# Mutating a minibinder against a cyanobacterial phosphoserine phosphatase

The starting design is a 94-residue helical minibinder that sits against the C-terminal region of its target, a phosphoserine phosphatase from Cyanobacteriota. Every structure and every effect on binding described here is computed, not measured.

Target sequence: MKRIIFCDFDGTITVSETFVAVLKRFAPQLSAQLIPEMYARRLTLRAGVRQILESIPSACYPEILEFTRKEPIRPGFTELLDFLEVKKVPLVVVSGGLRGMVEVVLGELVPRIHAIHAVDVDTKGEYLHPNSEFEGGTELVAKVEVMEKYPADEKIVIGDSLTDLNIALATPIVFARDRLAYYLEENQKPYIPWQDFLDVRDYLAQLWNSV

Starting binder sequence: SEIERLEKLIKRLEEEIAKYRKMMKELIDKAYPGESPETQKELYIGFRYGEPFSEAMASKSGDAYRLYQVAEKLKVLWRDLAIAEIKLAAAKAQ

Structure prediction before any mutation:
């Protein structure tokens, strides 16, 4: 049985919502204006995030990376990777945040990730210019489109927020926390609650009859 | 049959979830009266899945402790429902 995991980054692998923190730190006025509109779904994530990023000077990019470098990784992630390597199950990181941020936080763990899908930034102009291979619909990274590029018999989603809702609804096995869990309940979609990645590892071991 | 057993289990779990969701909403309304619907939604999410919030509330006994207990029960019920649904799908595919 071929299995694959799609794992969100911000608020899932990182303990806190790191990309939101970056937007608020480097574009505080525009973030205060637009983030509530995106949460209320009066403004798409695609439009709102692009607008905020394009207001940030390119010269800030190294500072953004240093701001995120200290973000703690949620406990058990390395142990989950150890377990998945034994089971030969790839883990794909899918993030609506910046690729540079994902890579800086993961550090030496990057080679253990099967693929990272995130927003790229061009820093050659005066302001950041985001781009993404999987930009579509309302999102800078359309996670369902990313998932469709990876054929497998069993697909698993791990997430925490509204940005994970579409991929979670399209996937039979979902680990959800925070707002994602609430939205899945509203959609009558069963999910497995989790606190840290030791929980995820232990549940997958049980589901896969790894006794 | 295993399919019939799982279908009955799912139905029972759905009924239990509905009961505890109602109980939790009533407890939040009583403990935090006059809060906006959005604030009550954030409190519900915090009691269900917010580690620092749940720990702080558990240390305070009374209404907060009762909310924490209901939230923990809901976590178990949703987990059991998810496992039962996965098993039912597997049994139907055989």
């Amino acid at each position: 049985m071929k299995r694959i995991i799609f794992c969100d980054f911000d608020g899932t692998i990182t303990v806190s919502e790191t990309f939101v923190a970056v937007l608020k730190r480097f574009a505080p006025q525009l973030s205060a204006q637009l983030i509530p509109e995106m949460y209320a779904r009066r403004l798409t994530l695609r439009a709102g995030v692009r607008q905020i990023l394009e207001s940030i000077p390119s010269a800030c990019y190294p500072e953004i990376l240093e701001f995120t470098r200290k973000e703690p990784i949620r406990p058990g992630f390395t142990e989950l990777l150890d377990f998945l390597e034994v089971k030969k199950v790839p883990l794909v990181v899918v993030s609506g945040g910046l690729r540079g941020m994902v890579e800086v936080v993961l550090g030496e763990l990057v080679p253990r990730i099967h693929a990272i899908h995130a927003v790229d930034v061009d820093t050659k102009g005066e302001y950041l210019h985001p781009n993404s291979e999987f930009e579509g619909g309302t999102e800078l990274v359309a996670k369902v489109e990313v998932m469709e590029k990876y054929p497998a018999d069993e697909k698993i989603v791990i997430g925490d927020s509204l940005t994970d809702l579409n991929i979670a609804l399209a996937t039979p096995i979902v680990f959800a926390r925070d707002r994602l869990a609430y939205y899945l309940e509203e959609n009558q979609k069963p999910y497995i609650p989790w606190q840290d990645f030791l929980d995820v590892r232990d549940y997958l071991a049980q589901l896969w009859n790894s006794v | 049959s295993e399919i019939e057993r799982l279908e009955k289990l799912i139905k029972r779990l759905e009924e239990e979830i509905a009961k505890y969701r109602k109980m939790m909403k009533e407890l939040i309304d009583k403990a935090y009266p006059g809060e906006s619907p959005e604030t009550q939604k954030e409190l519900y999410i915090g009691f269900r899945y917010g580690e620092p919030f749940s720990e702080a509330m558990a240390s305070k006994s009374g209404d907060a402790y009762r909310l924490y207990q209901v939230a923990e029960k809901l976590k178990v019920l949703w987990r059991d429902l998810a496992i039962a649904e996965i098993k039912l799908a597997a049994a139907k595919a055989q």

Residues numbered up to 94 in this text belong to the binder, and those above 170 belong to the target.

Binder helix 2 lies along the target helix that carries R179, Y182 and E185. K41, Y44 and I45 gather around target Y182, E42 forms a salt bridge with target R179, and Y49 reaches the neighbouring loop at R177 and D178. Target E185 is a polar hub, making salt bridges with binder R21 and R48 and hydrogen bonds with Y44 and W78.

Binder helix 4 follows the target loop from P190 to P193, touching it through K75, W78, R79, L81, A82 and E85. R79 also reaches target Y203, and I86 rests against target I173 and L207. Each step mutates the best design so far, initially this one, and is judged against it.

1. K41->S together with W78->R comes out far behind in the prediction. In the starting design, K41 leans on target Y182, while W78 hydrogen-bonds to E185 and lies against P190 and Y191. The variant cannot be placed on the target with confidence, so its contacts are unknown. Arginine could in principle pair with E185, but it probably replaces the broad indole surface poorly. The effects of the two mutations cannot be separated here.

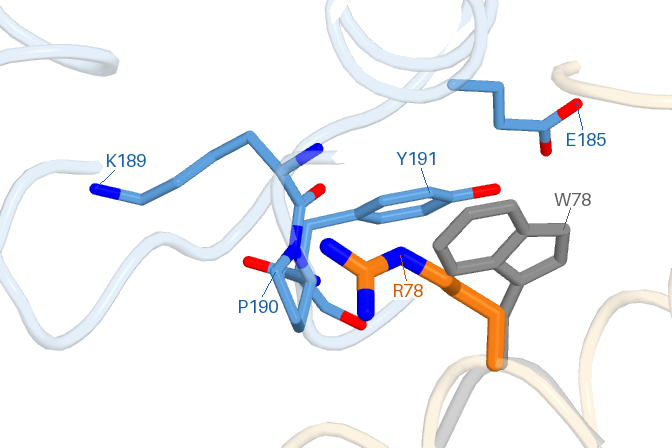
W78->R near target E185, P190 and Y191, overlaid on the earlier pose, with the old side chain gray, the new one orange and target residues blue. Throughout, dashed lines are the polar contacts of just the one model drawn; the discussion ignores those that don't recur across predictions.

2. A82->Y is predicted to destabilize the complex greatly. The alanine methyl group on helix 4 sits against target P190 and Y191, and with tyrosine there no reliable binding arrangement emerges. A likely reading is that the helix runs too close to the target loop to take a large ring comfortably.

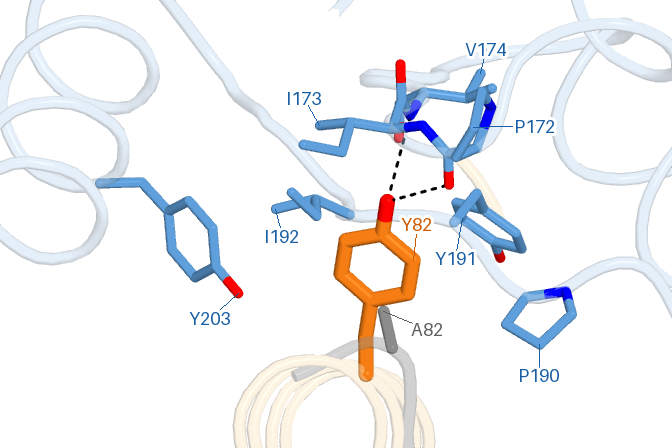
A82->Y among target residues including I173, P190, Y191 and I192.

3. With K41->M and A82->F, the design falls behind in the prediction. Methionine keeps the contact that lysine has with target Y182. Phenylalanine trades alanine's partners, P190 and Y191, for target I173 and I192, and binder W78 gains a contact with P193. New hydrophobic contacts therefore do not guarantee an improvement. Losing the close fit at position 82 may be the cost, although methionine could also contribute.

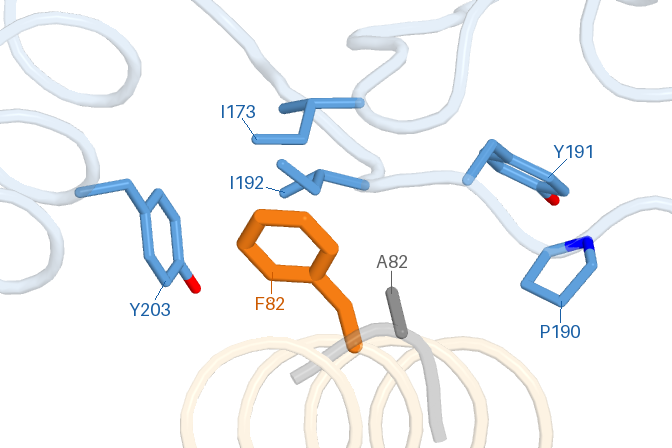
A82->F with target I173, P190, Y191, I192 and Y203.

4. R79->M puts the design far behind in the prediction. This helix 4 arginine lies against target P193 and Y203 and hydrogen-bonds to the tyrosine. Methionine offers a flexible nonpolar chain but cannot donate a hydrogen bond, and the variant's placement is uncertain. This suggests that the charged, polar tip of arginine matters.

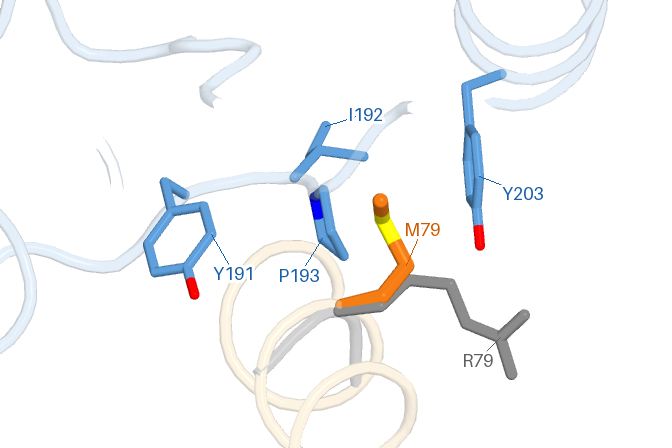
R79->M overlaid on the earlier pose, beside target Y191, I192, P193 and Y203.

5. Combining R79->N with L81->Q is predicted to destabilize the complex severely. No trustworthy model of the new contacts results. Asparagine is polar but probably too short to reproduce arginine's reach to target Y203, while glutamine puts an amide where leucine meets the nonpolar ring of target P190. Either mutation, or both, could be responsible.

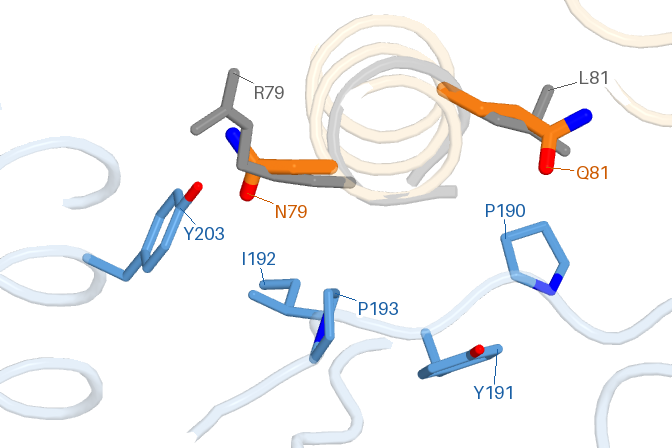
R79->N and L81->Q superimposed on the earlier pose, near target P190, P193 and Y203.

6. For A82->W, the prediction is a large loss of complex stability. The largest side chain replaces the methyl group facing target P190 and Y191, and the binder has no well-defined position on the target. All three designs with an aromatic residue at position 82 trail the alanine version, which is consistent with limited room beside the loop.

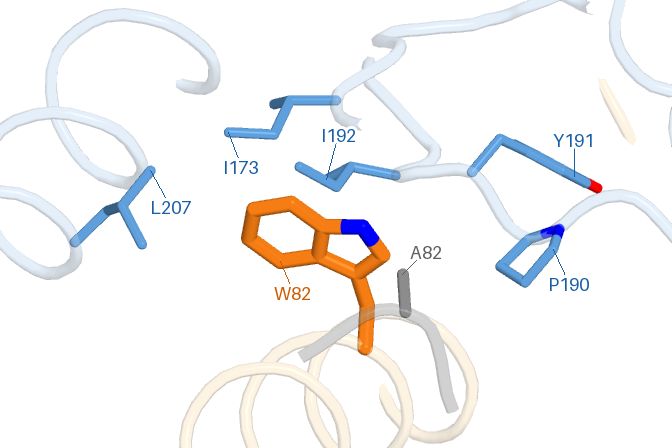
A82->W with target I173, P190, Y191, I192 and L207.

7. The pair E42->Q and L81->V comes out behind in the prediction. On helix 2, glutamine has roughly the shape of glutamate without its charge, and the salt bridge to target R179 dwindles to a glancing contact. On helix 4, valine still touches target P190, as leucine does. The lost charge pair is the more obvious explanation, but this step alone cannot establish it.

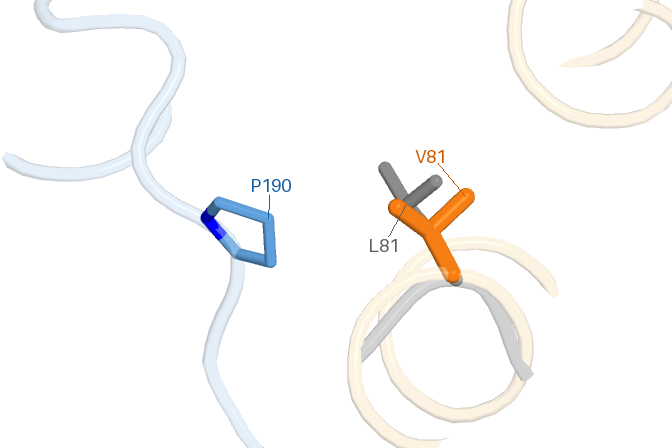
L81->V next to target P190.

8. R48->Y comes out ahead in the prediction. Arginine at this helix 2 position makes a salt bridge with target E185 and a hydrogen bond with target Y191. Tyrosine gives up the salt bridge, keeps a hydrogen bond to Y191 and adds packing against that residue. The exchange may pay because E185 has other binder partners, and because a fairly rigid ring can bury surface while sacrificing less freedom of movement than arginine. This variant becomes the best design so far, and Y48 is carried forward.

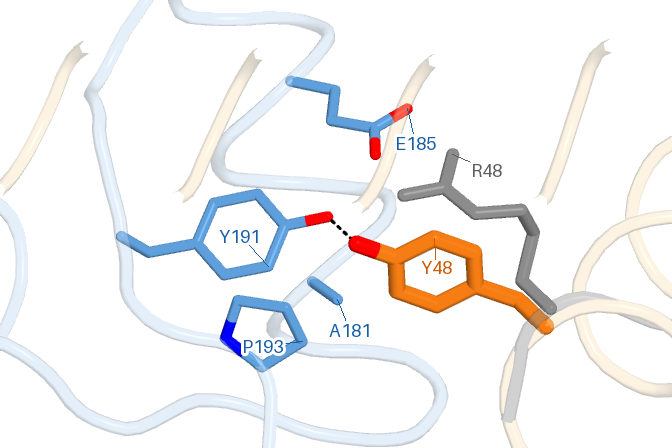
R48->Y with target A181, E185, Y191 and P193.

9. E42->K, made on the Y48 design, is predicted to destabilize the complex strongly. Glutamate pairs with target R179, whereas lysine finds no lasting partner, and the binder adopts a different pose. Reversing the charge plausibly turns an attraction into a repulsion. Together with step 7, this points to a preference for a negative charge at position 42.

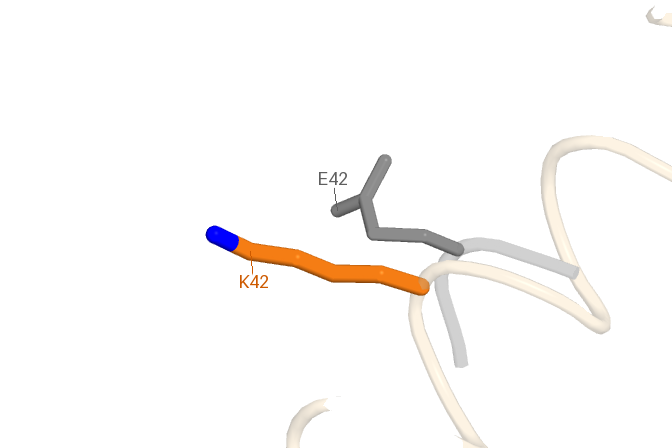
E42->K with the old binder overlaid on the new pose, where no target residue is near enough to be drawn.

10. R21->H plus I86->M lands far behind in the prediction. In the best design so far, R21 reaches from helix 1 to form salt bridges with target E185 and E186, and I86 on helix 4 nestles against target I173 and L207. The variant's docking is too uncertain to interpret. Histidine is shorter than arginine and mostly uncharged at neutral pH, and methionine is more flexible than branched isoleucine, so either site could suffer.

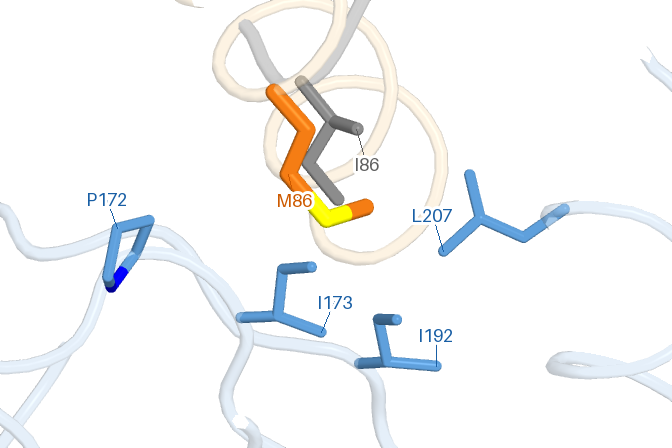
I86->M with target P172, I173, I192 and L207.

11. Making K25->L and I45->L together greatly destabilizes the predicted complex. K25 on helix 1 has no consistent contact with the target, while I45 on helix 2 rests against target R179 and Y182. The variant gives no dependable pose, and the old contacts do not explain so large a loss. Leucine's different branching might fit poorly at position 45, or removing the lysine might weaken a longer-range attraction to the target's glutamates.

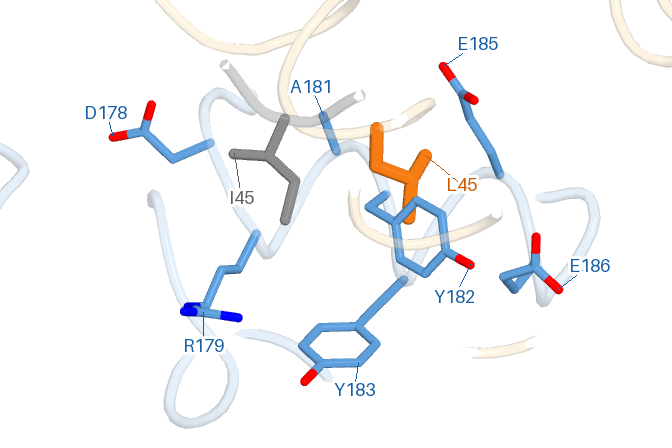
I45->L overlaid on the earlier pose, among target residues including D178, R179, A181 and Y182.

12. L81->V on its own comes out about level in the prediction. Both side chains touch target P190, so the smaller hydrophobic residue appears sufficient, and with no clear gain L81 stays. The result also suggests that E42->Q accounts for the loss in step 7, with the caution that the two steps differ at position 48.

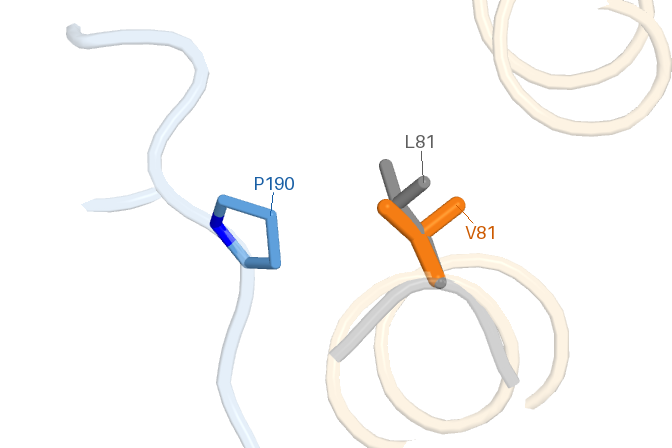
L81->V beside target P190.

13. R79->L is predicted to destabilize the complex. Leucine keeps contact with target P193 and Y203 and adds I192, but the hydrogen bond to Y203 disappears, and binder A82 loses its contact with P190. Nonpolar packing seems to replace only part of what arginine provides. The contacts do not reveal why the loss is milder than with methionine in step 4, which starts from a different design.

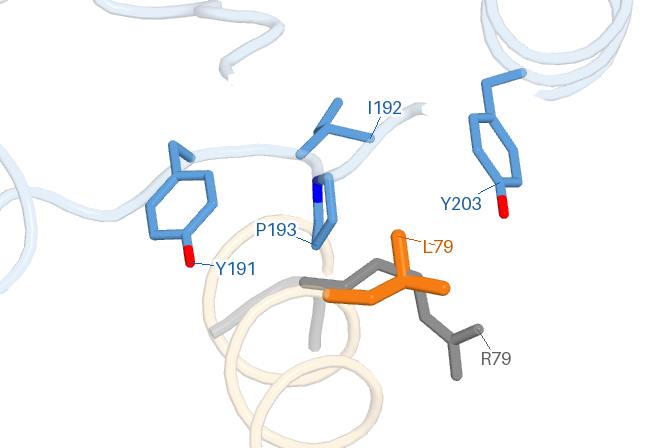
R79->L with target Y191, I192, P193 and Y203.

14. With W78->Q, the design drops far behind in the prediction. In the best design so far, this tryptophan hydrogen-bonds to target E185 and also touches Q188, P190 and Y191, spanning the target's helix and loop. Glutamine can donate a hydrogen bond too, yet the variant finds no convincing position. Since this is a single mutation, the loss belongs to position 78, and it probably reflects the missing aromatic surface.

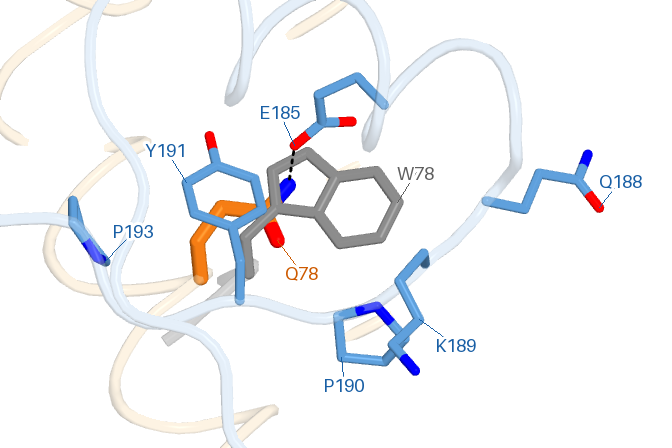
W78->Q among target residues including E185, Q188, P190 and Y191.

15. E38->D and R79->E together are predicted to destabilize the complex sharply. E38 on helix 2 has no regular target partner, and aspartate preserves its charge. At position 79, glutamate reverses the charge and removes the guanidinium group of the residue that hydrogen-bonds to target Y203. That looks like the more disruptive mutation, but there is no reliable structure in which to check it.

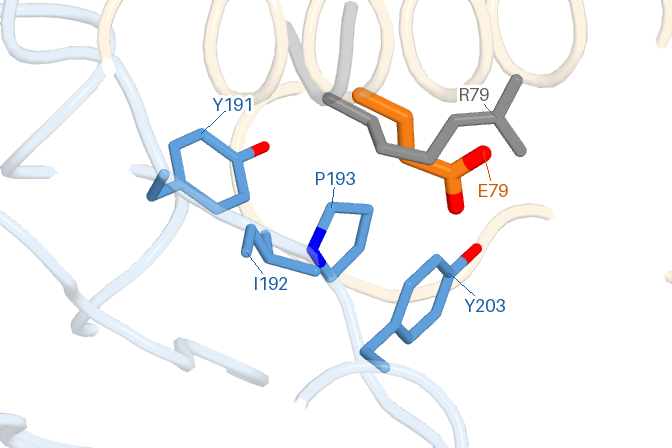
R79->E superimposed on the earlier pose, with target Y191, I192, P193 and Y203.

16. R79->E alone also comes out far behind in the prediction. The binder again lacks a credible pose, so this mutation is enough to cause a large loss without E38->D. A shorter, negatively charged side chain is presumably a poor match for the largely nonpolar surface of target P193 and Y203, along which arginine can lie while making its hydrogen bond.

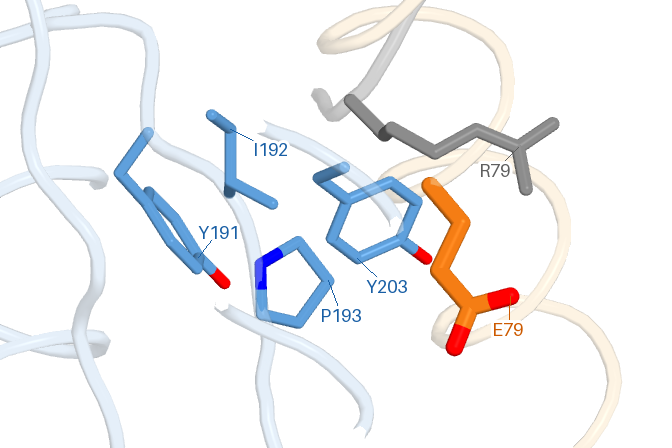
R79->E near target Y191, I192, P193 and Y203.

17. R21->K with W78->R heavily destabilizes the complex in the prediction. The new contacts cannot be read with any confidence. Lysine keeps the positive charge that faces target E185 and E186, though it lacks arginine's forked tip, and position 78 again loses the ring that covers P190 and Y191. In light of step 14, losing tryptophan is a plausible cause, but lysine cannot be assumed harmless.

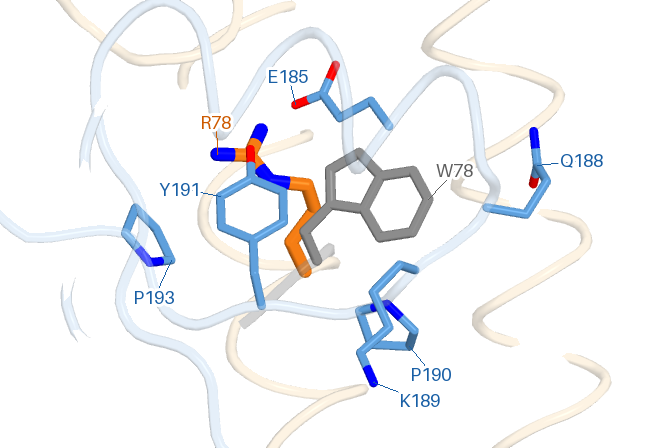
W78->R overlaid on the earlier pose, near target E185, Q188, P190 and Y191.

18. K41->A with E85->M comes out far ahead in the prediction. In the Y48 design, K41 touches target Y182 but also holds its positive charge close to target R179. Alanine keeps the Y182 contact and removes that likely repulsion. On helix 4, methionine meets target P190 as glutamate does, but its nonpolar chain should suit the proline ring better than a carboxylate. Binder W78 also gains a contact with target P193. Neither mutation is tested alone, so the gain belongs to the pair, and both are kept.

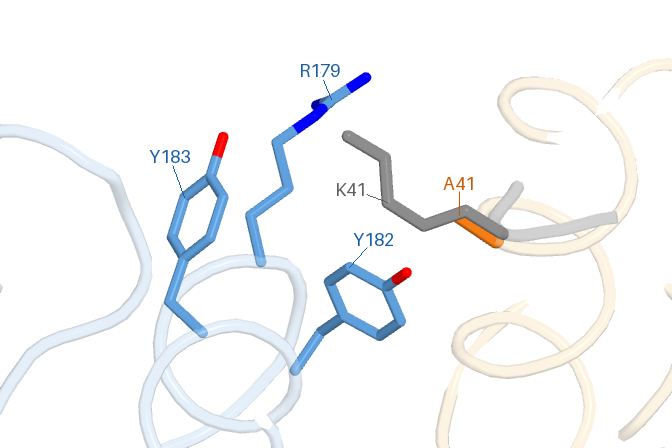
K41->A with target R179, Y182 and Y183.

The best design overall carries K41->A, R48->Y and E85->M. It comes out far ahead of the starting design in the prediction, and its interface is modelled with confidence.

Final binder sequence: SEIERLEKLIKRLEEEIAKYRKMMKELIDKAYPGESPETQAELYIGFYYGEPFSEAMASKSGDAYRLYQVAEKLKVLWRDLAIAMIKLAAAKAQ

Some contacts differ in this final model. Binder Y48 hydrogen-bonds to target E185 instead of Y191, so the packing seen in step 8 may not be the whole reason tyrosine is favored. Binder K25 forms a salt bridge with target E186, Y49 hydrogen-bonds to the backbone of target A176, and I83 joins I86 against target L207.

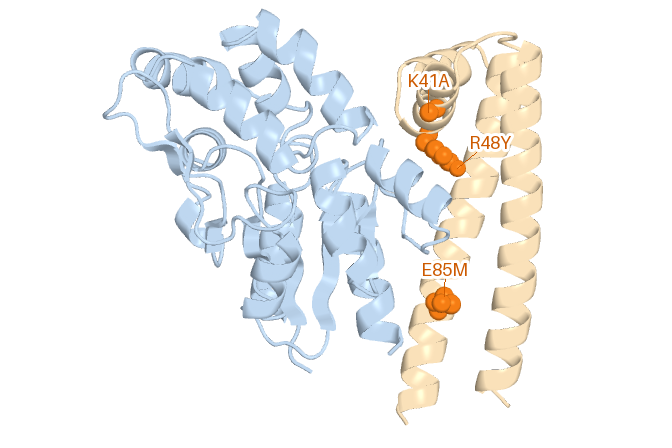
The whole final complex, with the target pale blue, the binder pale orange and the side chains from K41->A, R48->Y and E85->M as orange spheres.

Along the target's P190 to P193 loop, the predictions favor a close-fitting, largely nonpolar face on binder helix 4. The clearest preferences are for tryptophan at 78, which combines a broad ring with a hydrogen bond to target E185, arginine at 79, which both packs and hydrogen-bonds at target Y203, and a small alanine at 82. Leucine and valine serve about equally at 81. Aromatic residues at 82 and every tested replacement of W78 or R79 are disfavored.

Along the target's R179 to E186 helix, the predictions favor complementary charges and packing around Y182. That means glutamate at binder position 42, where a positive charge is especially to be avoided, and a hydrogen-bonding tyrosine at 48. Alanine at 41 and methionine at 85 are favored as a pair, plausibly because they remove charges from beside target R179 and P190. Binder R21 and K25, which face the target's glutamates, and the hydrophobic I45 and I86 also look worth keeping, although the predicted evidence for them comes only from paired mutations.